Swapping side chains on an antibody against a MarR family regulator

Our target is a MarR family winged helix-turn-helix transcriptional regulator from Francisella noatunensis.

Target sequence: MLLDKFTNLSQQWRRINALWYKIFMNYLEQRNFTYTESIVLLATLSLNKPSKSDISKYMRCEPQSITRAINSLVSKKLLQRYIDSQDKRVVRFTLT

Starting antibody Fv, with heavy (H:) and light (L:) chains each numbered sequentially: VH: QVQLQQSGAELMNPGASVKISCKSTGYDFDEYFIEWVKQRPGHGLEWMGEIFPQLDYINHNEKFKGKAIFTADASSNTAYMELSSLTSEDSAVYYCARRKADKYGEDVYWGQGTLVTVSA VL: DVLMTQTPLSLPVSLGDQASISCRSSQTLVNRKGDNALEWYLQKPGQSPKLLIYKASNRKSGVPDRVSGSGSGTDFTLKISRVEAEDLGVYYCFQDLHSTSTFGGGTKLEIK

Predicted starting complex, target first:
Amino acid sequence: MLLDKFTNLSQQWRRINALWYKIFMNYLEQRNFTYTESIVLLATLSLNKPSKSDISKYMRCEPQSITRAINSLVSKKLLQRYIDSQDKRVVRFTLT
Amino acid sequence: QVQLQQSGAELMNPGASVKISCKSTGYDFDEYFIEWVKQRPGHGLEWMGEIFPQLDYINHNEKFKGKAIFTADASSNTAYMELSSLTSEDSAVYYCARRKADKYGEDVYWGQGTLVTVSA
Amino acid sequence: DVLMTQTPLSLPVSLGDQASISCRSSQTLVNRKGDNALEWYLQKPGQSPKLLIYKASNRKSGVPDRVSGSGSGTDFTLKISRVEAEDLGVYYCFQDLHSTSTFGGGTKLEIK
């Protein structure tokens, strides 16, 4: 009986996540966002003022693989760059 | 392959202005700092300042504030330095260098230098 | 501004000698990641500076093993274990952490 309850809860959780993903992807398509752009935004929200390297580590990818997504988000004014105040060679990002 | 090509030598009169170009043949111009370095004959290297085109970020060595103006044109991958009110103290070789952000010196390239001579 | 002090200013050597060049900064060059923002350059007459060492101790690709950098914080050393003719020229240290980047005064490595 406990195993049946955990099975039902697990199935309901998976259905909720699938529905959320479907709604989210439809929203993104309607606004001309790529999947990579959306994950960069979520990573930036989760991290505190990340660098490009911080974002790529969070996404488990190389920094070069997100350059286009970052540039697109900046041109859309959803992401902004700034120079770190303590290290002038570090570029950091914030949500607008 | 990344290369920096600077404009040719300039012979200038005192009081004139000169604009030196630094063209990058790379793909990621807007992820780079463009730095400018002065070297007078018989002297060491002197860092003048930099521009980060993506941010309109300009950072001067205070010594050169008012002497040098840094600009960039991303569509042509070209940075510029304009020197104003030229004196004999401005006679030097000027280098541009390209430094990638977040690489801490791993990705740095230098132009060939531009000789500016200010006549007496 | 960060003052970068190089010693010696001139270093006469014989080919095959060991050479050692010191660079001291007036402020720490350690960034938030624990890396030293210090570079070593070699400039030969009529040429642009050439990067040899970055992050105080990392050799740039193509730089021979006999050239090494060491040190941390404010004290740094460049060593050449066996000087060859291609090593002759002026060496500069360069700090790139603080608002105004600064070069050391240079050390001329020349034959006795």

The structures and binding effects here are all computed estimates, which experiments would have to confirm.

1. We first change the binder by H:F33→R, in CDR-H1, and H:Y104→F, in CDR-H3. What follows for predicted binding is impairment. One swap trades an aromatic ring for a positive charge, and the other removes a hydroxyl. But neither the starting design nor this mutant settles reliably on the target, so we have no contacts to explain the loss. We keep the starting design.

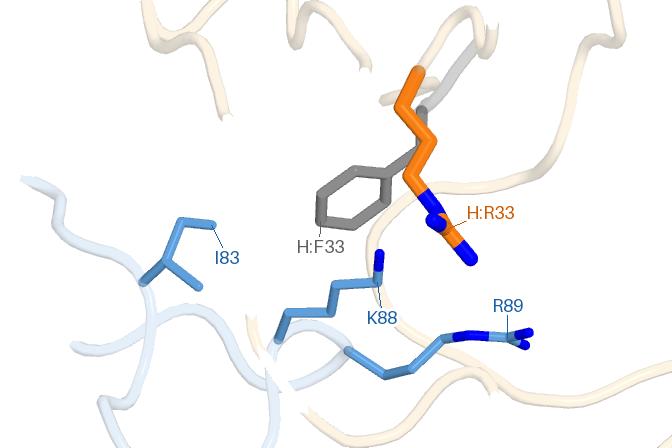
The H:F33→R swap near target I83, K88 and R89, with the old side chain gray, the new one orange and target residues blue. Each close-up shows one of several predicted models, with close polar atoms joined by dashes; the description keeps to bonds found in a majority of the models.

2. The H:Q54→E mutant should bind the target about as well as the best design so far, which is still our starting point. This CDR-H2 swap turns a neutral amide into an acid of much the same size. With either residue the antibody's placement is uncertain, so we cannot say what the charge meets. We stay with glutamine.

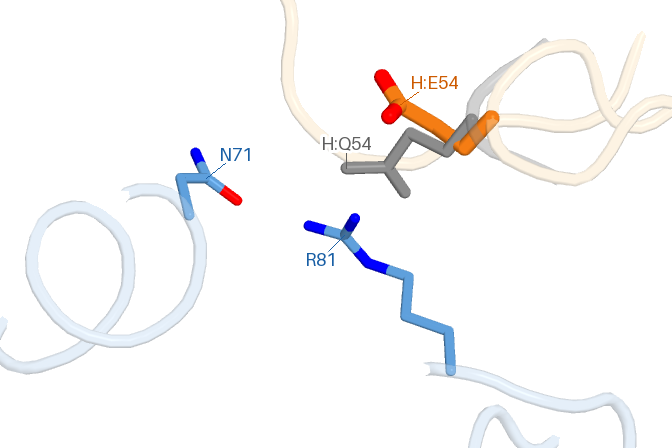
The H:Q54→E swap, with target N71 and R81.

3. Next comes H:E35→Y, in CDR-H1, which leaves the modelled complex about as stable as before. The glutamate has no dependable position against the target, and the tyrosine only grazes R89 (residues without a prefix are the target's). So faint a contact apparently adds little, and the swap is not carried forward.

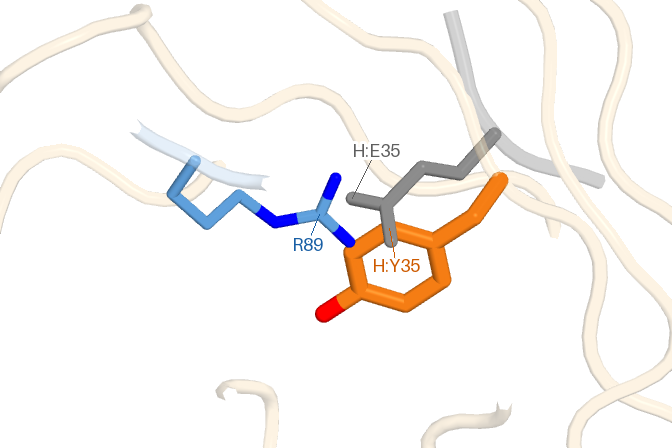
The H:E35→Y swap, with target R89.

4. For the mutant combining H:K103→R and L:R32→S, predicted affinity rises relative to the best design so far. Now we have a pose to read. L:S32, in CDR-L1, hydrogen-bonds to D87 in a target loop, using both its backbone and its side chain. H:R103, in CDR-H3, makes no lasting contact. That loop continues with K88 and R89, so replacing a long, positive arginine with a small serine may ease the approach. Still, the swaps arrive together and neither can claim the gain alone. We keep both.

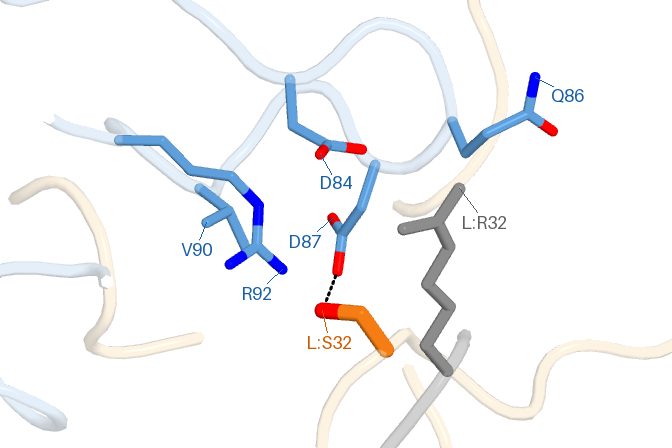
The L:R32→S swap, with target D84, Q86, D87, V90 and R92.

5. The H:Y57→K mutant should bind the target more avidly than the best design so far. In CDR-H2, the tyrosine rests against I83, on a target strand, and the lysine does the same, as the hydrocarbon part of its side chain allows. The new contacts appear elsewhere: H:E50 now packs against K88, and the backbone of L:H98 hydrogen-bonds to it. Perhaps the slimmer, more flexible residue lets the antibody settle more closely around that lysine. This mutant becomes our reference.

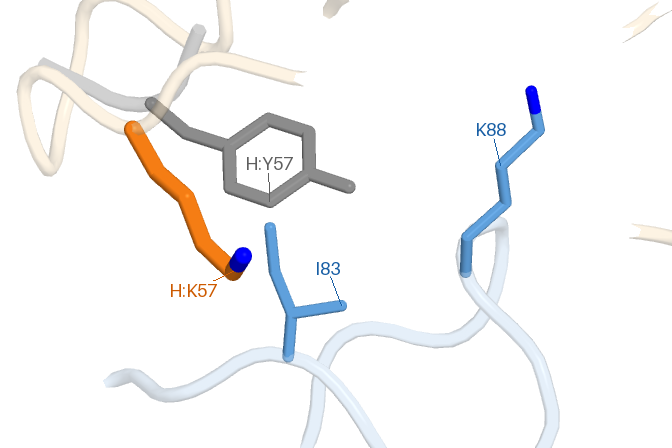
The H:Y57→K swap, with target I83 and K88.

6. Put simply, H:E50→Y with H:N59→Q is predicted to make this binder stick much less tightly. Both lie in CDR-H2. H:E50 forms salt bridges with K88 and R89, whereas tyrosine keeps only the packing against K88. H:N59 just brushes K88, and glutamine makes no persistent contact. L:D96 picks up a salt bridge to K88, but the backbone hydrogen bond from L:S99 to K88 goes, as does the packing of H:R99 against R89. The likeliest cost is the loss of an acid that serves both positive residues. We discard the pair.

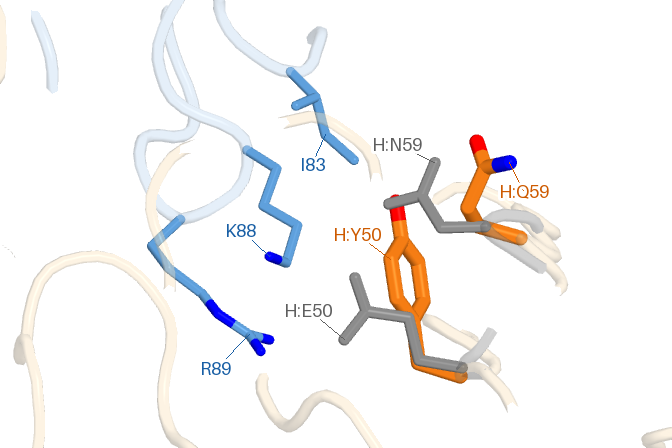
The H:E50→Y and H:N59→Q swaps, with target I83, K88 and R89.

7. Now the binder is changed by H:L55→I, in CDR-H2, and H:R99→M, in CDR-H3. The computed consequence is a large impairment of binding. The leucine lies against R81 and Y82, while isoleucine, branched nearer the backbone, meets I83 instead. H:R99 packs against R89 despite their like charges, and methionine hardly reaches it. Nearby, H:D102 loses its hydrogen bond to the V91 backbone, and H:Y104 lets go of D87 and R89, although H:R103 gains contacts with those same residues. Relieving a repulsion seems not to make up for the disturbed fit. Neither swap stays.

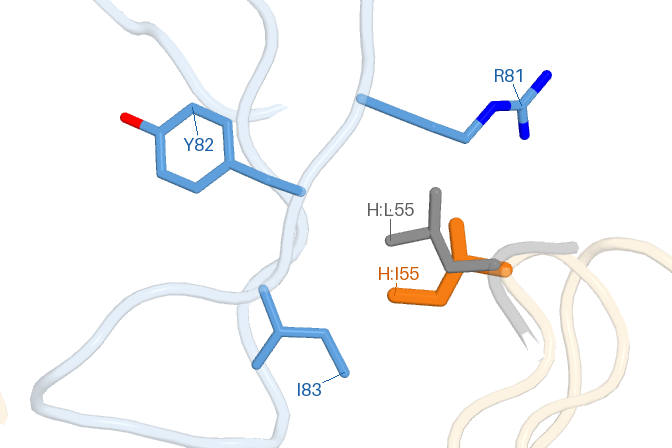
The H:L55→I swap, with target R81, Y82 and I83.

8. The mutant with H:R99→Q and L:D96→Q should bind less tightly than the best design so far. H:Q99 preserves the packing against R89 and removes the like charge, which sounds helpful. But in CDR-L3, L:D96 has a salt bridge to R89, and glutamine, though it still packs there, offers only a hydrogen bond. That weaker pairing is a plausible cause, with the heavy-chain swap's share unknown. We set both aside.

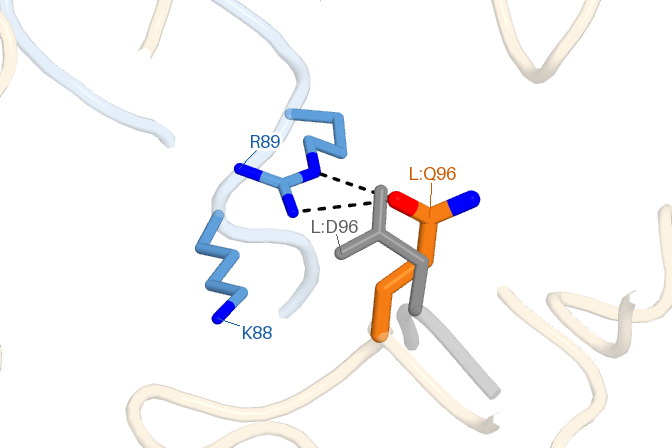
The L:D96→Q swap, with target K88 and R89.

9. Take H:F29→W together with H:E50→A: the pair destabilizes the predicted complex. At H:29, in CDR-H1, either ring only skims T67 and N71 on a target helix. Alanine at H:50, however, gives up the packing against K88 and the salt bridges to K88 and R89. As in mutant 6, L:D96 gains a salt bridge to K88 while L:S99 loses its backbone hydrogen bond. With a small replacement faring poorly as well as a large one, the missing charge looks like the common problem. We keep neither swap.

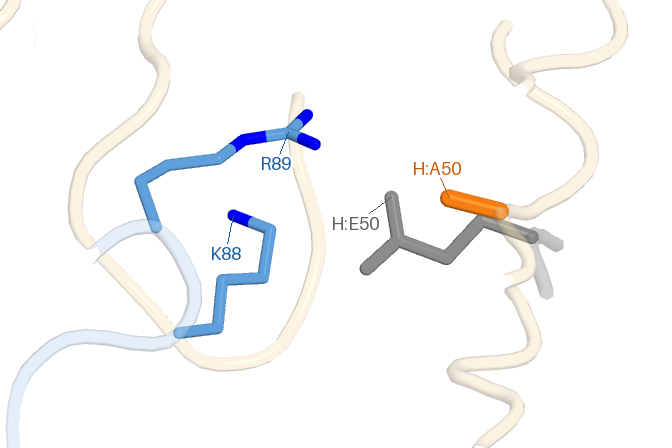
The H:E50→A swap, with target K88 and R89.

10. With H:K57→W and H:N59→Y, expected affinity falls far below that of the best design so far. Before the swaps, H:K57 lies against I83 and H:N59 lightly touches K88. Afterwards, the antibody has no trustworthy placement at all. The bulky rings may crowd this part of CDR-H2, which would fit the earlier gain from tyrosine to lysine at H:57, but we have no contacts to check that against. The pair is dropped.

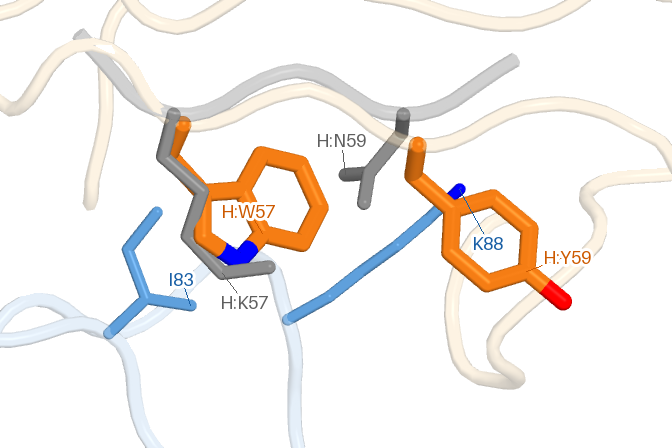
The H:K57→W and H:N59→Y swaps, with target I83 and K88.

11. The mutant carrying H:Q54→E and L:D96→S should bind less avidly than the best design so far. This time we can see H:E54 keep the glutamine's packing against R81 and add a salt bridge. Meanwhile, serine at L:96 gives up both the packing and the salt bridge with R89, leaving a hydrogen bond. H:Q54→E made little difference alone, albeit in a design without a settled pose, so suspicion falls on L:96. A charge pair at R81 apparently cannot replace this one at R89, and we take neither swap.

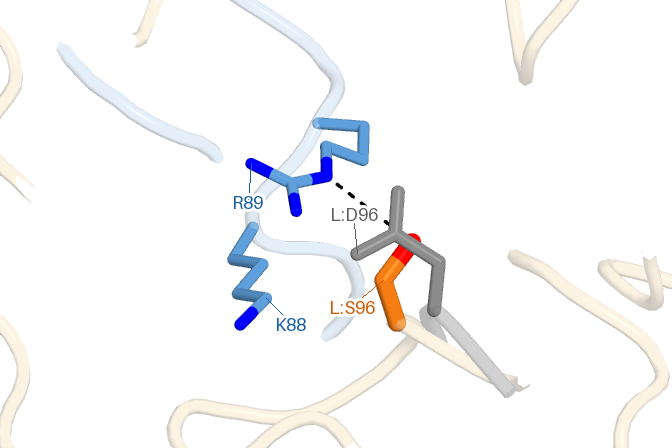
The L:D96→S swap, with target K88 and R89.

12. In plain terms, H:Y104→R with L:S99→A should make the binder stick more tightly. H:Y104 hydrogen-bonds to D87 and packs against D87 and R89. The arginine sits elsewhere, against P63 on a target helix, even though this brings it near the positive K52. Its neighbor H:R103 takes over at the loop, forming a salt bridge with D87 and packing against R89. In CDR-L3, L:A99 keeps the serine's hydrogen bond to K88, since that bond uses the backbone. The gain may come from CDR-H3 now engaging both helix and loop, though neither swap is tested alone. Both go forward.

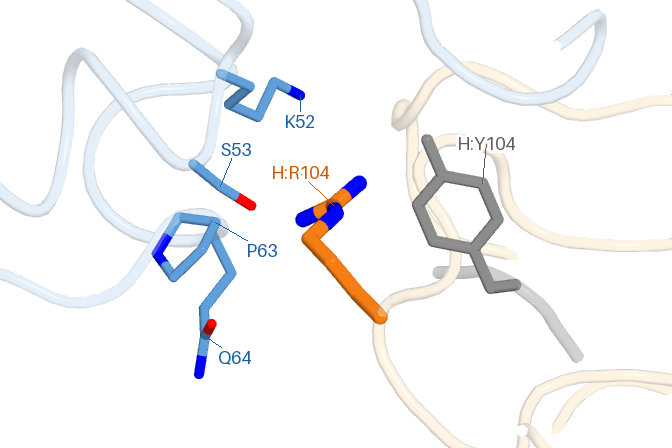
The H:Y104→R swap, with the old binder laid onto the new pose and target K52, S53, P63 and Q64 drawn.

13. We change the binder by H:E50→Q and L:K33→N, and predicted binding is severely impaired. Glutamine has nearly the shape of glutamate and still packs against K88, but the salt bridges to K88 and R89 vanish. In CDR-L1, L:K33 hydrogen-bonds to S51 and pairs with D54, while the shorter, neutral asparagine holds neither. Contacts around R89 also shuffle: it loses its salt bridge with H:E35, gains one with L:E39, bonds to the H:K100 backbone and comes near the like charge of H:R103. Each swap removes charge pairing, so both may contribute. We reject them.

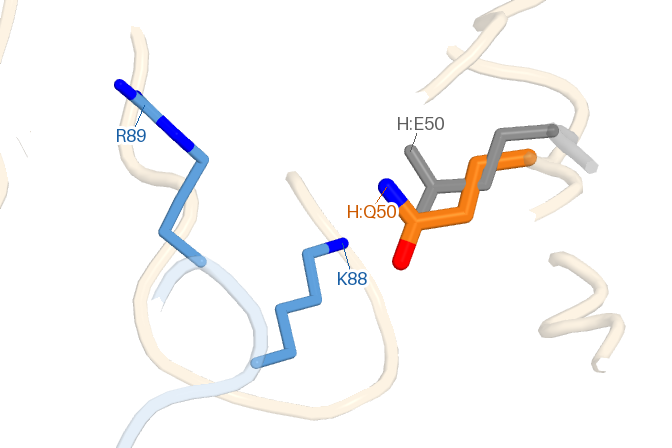
The H:E50→Q swap, with target K88 and R89.

14. The H:D30→A and H:R104→K mutant is expected to bind less tightly than the best design so far. H:D30, in CDR-H1, makes a salt bridge with K52 and a hydrogen bond to T67, and alanine scarcely touches either. Lysine at H:104 keeps the positive charge but only grazes S53 and P63, perhaps because it lacks arginine's broad, flat end. Both swaps loosen the hold on the target's helices, and we cannot separate their effects. Neither is retained.

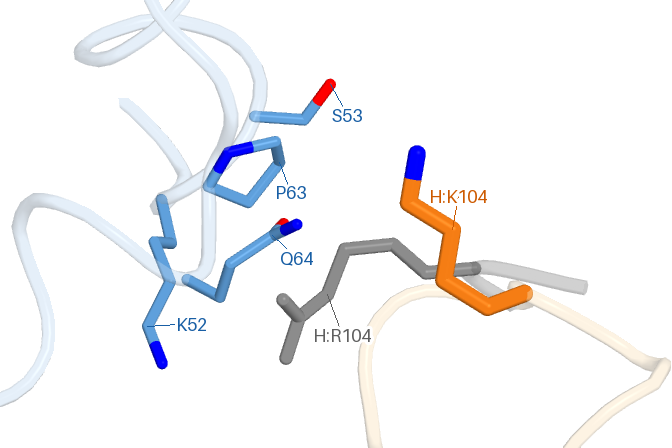
The H:R104→K swap, with target K52, S53, P63 and Q64.

15. The swap H:F33→Q, in CDR-H1, makes the computed complex less stable. Phenylalanine packs against R89. Glutamine does too, and adds hydrogen bonds to R89 and the K88 backbone. Yet H:F52 loses its packing against V91, and H:D102 loses its hydrogen bonds to the backbones of R89 and V91. In exchange, H:A101 bonds to V91, backbone to backbone, and H:R104 pairs with D87, close to the like charge of R89. The ring, well suited to lying against an arginine, may help hold the surrounding loops in place. We keep phenylalanine.

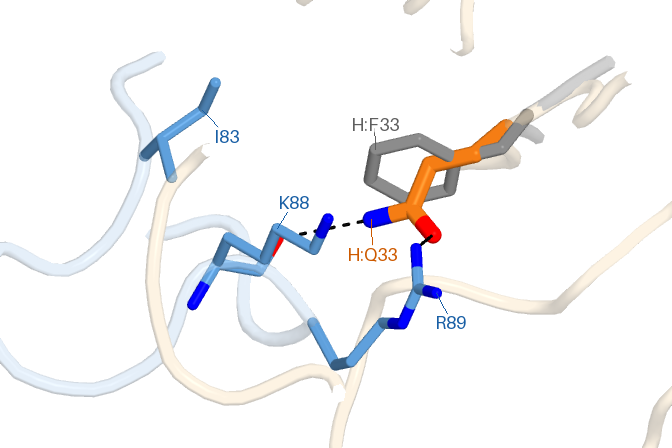
The H:F33→Q swap, with target I83, K88 and R89.

The best design overall is mutant 12, which carries H:Y57→K, H:K103→R, H:Y104→R, L:R32→S and L:S99→A. It is predicted to bind far better than the start, and its modelled interface is moderately confident.

Final sequence: VH: QVQLQQSGAELMNPGASVKISCKSTGYDFDEYFIEWVKQRPGHGLEWMGEIFPQLDKINHNEKFKGKAIFTADASSNTAYMELSSLTSEDSAVYYCARRKADRRGEDVYWGQGTLVTVSA VL: DVLMTQTPLSLPVSLGDQASISCRSSQTLVNSKGDNALEWYLQKPGQSPKLLIYKASNRKSGVPDRVSGSGSGTDFTLKISRVEAEDLGVYYCFQDLHATSTFGGGTKLEIK

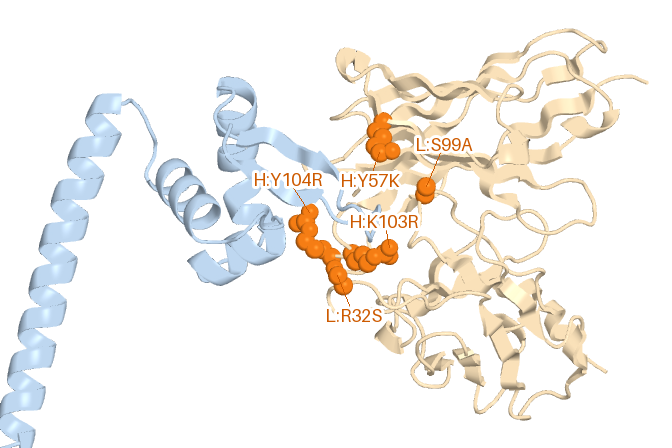
The whole final complex, with the target pale blue, the binder pale orange and side chains that differ from the start as orange spheres.

So what does this target want? The predictions favor, above all, acids around its K88 and R89: H:E50 pairs with both, and L:D96 and H:E35 with R89. They also favor an aromatic ring at H:33 against R89. The rest of the hold on this loop comes from H:R103 and L:N31 at D87, CDR-L3 hydrogen bonds to K88, and H:D102 bonding to the backbone at R89 and V91.

Along the target's strands, the favored design packs H:F52, H:L55 and a slender H:K57 against the surface formed by R81, Y82, I83 and V91. At the helices, it matches charges, with H:D30 and H:E31 at K52 and L:K33 at D54, and lays H:R104 against P63.

The predictions argue against neutralizing H:50 or L:96 and against putting large rings at H:57 and H:59 together, though most of that evidence comes from paired swaps. They also give no support to removing a like charge for its own sake, or to trading the ring at H:33 for extra hydrogen bonds.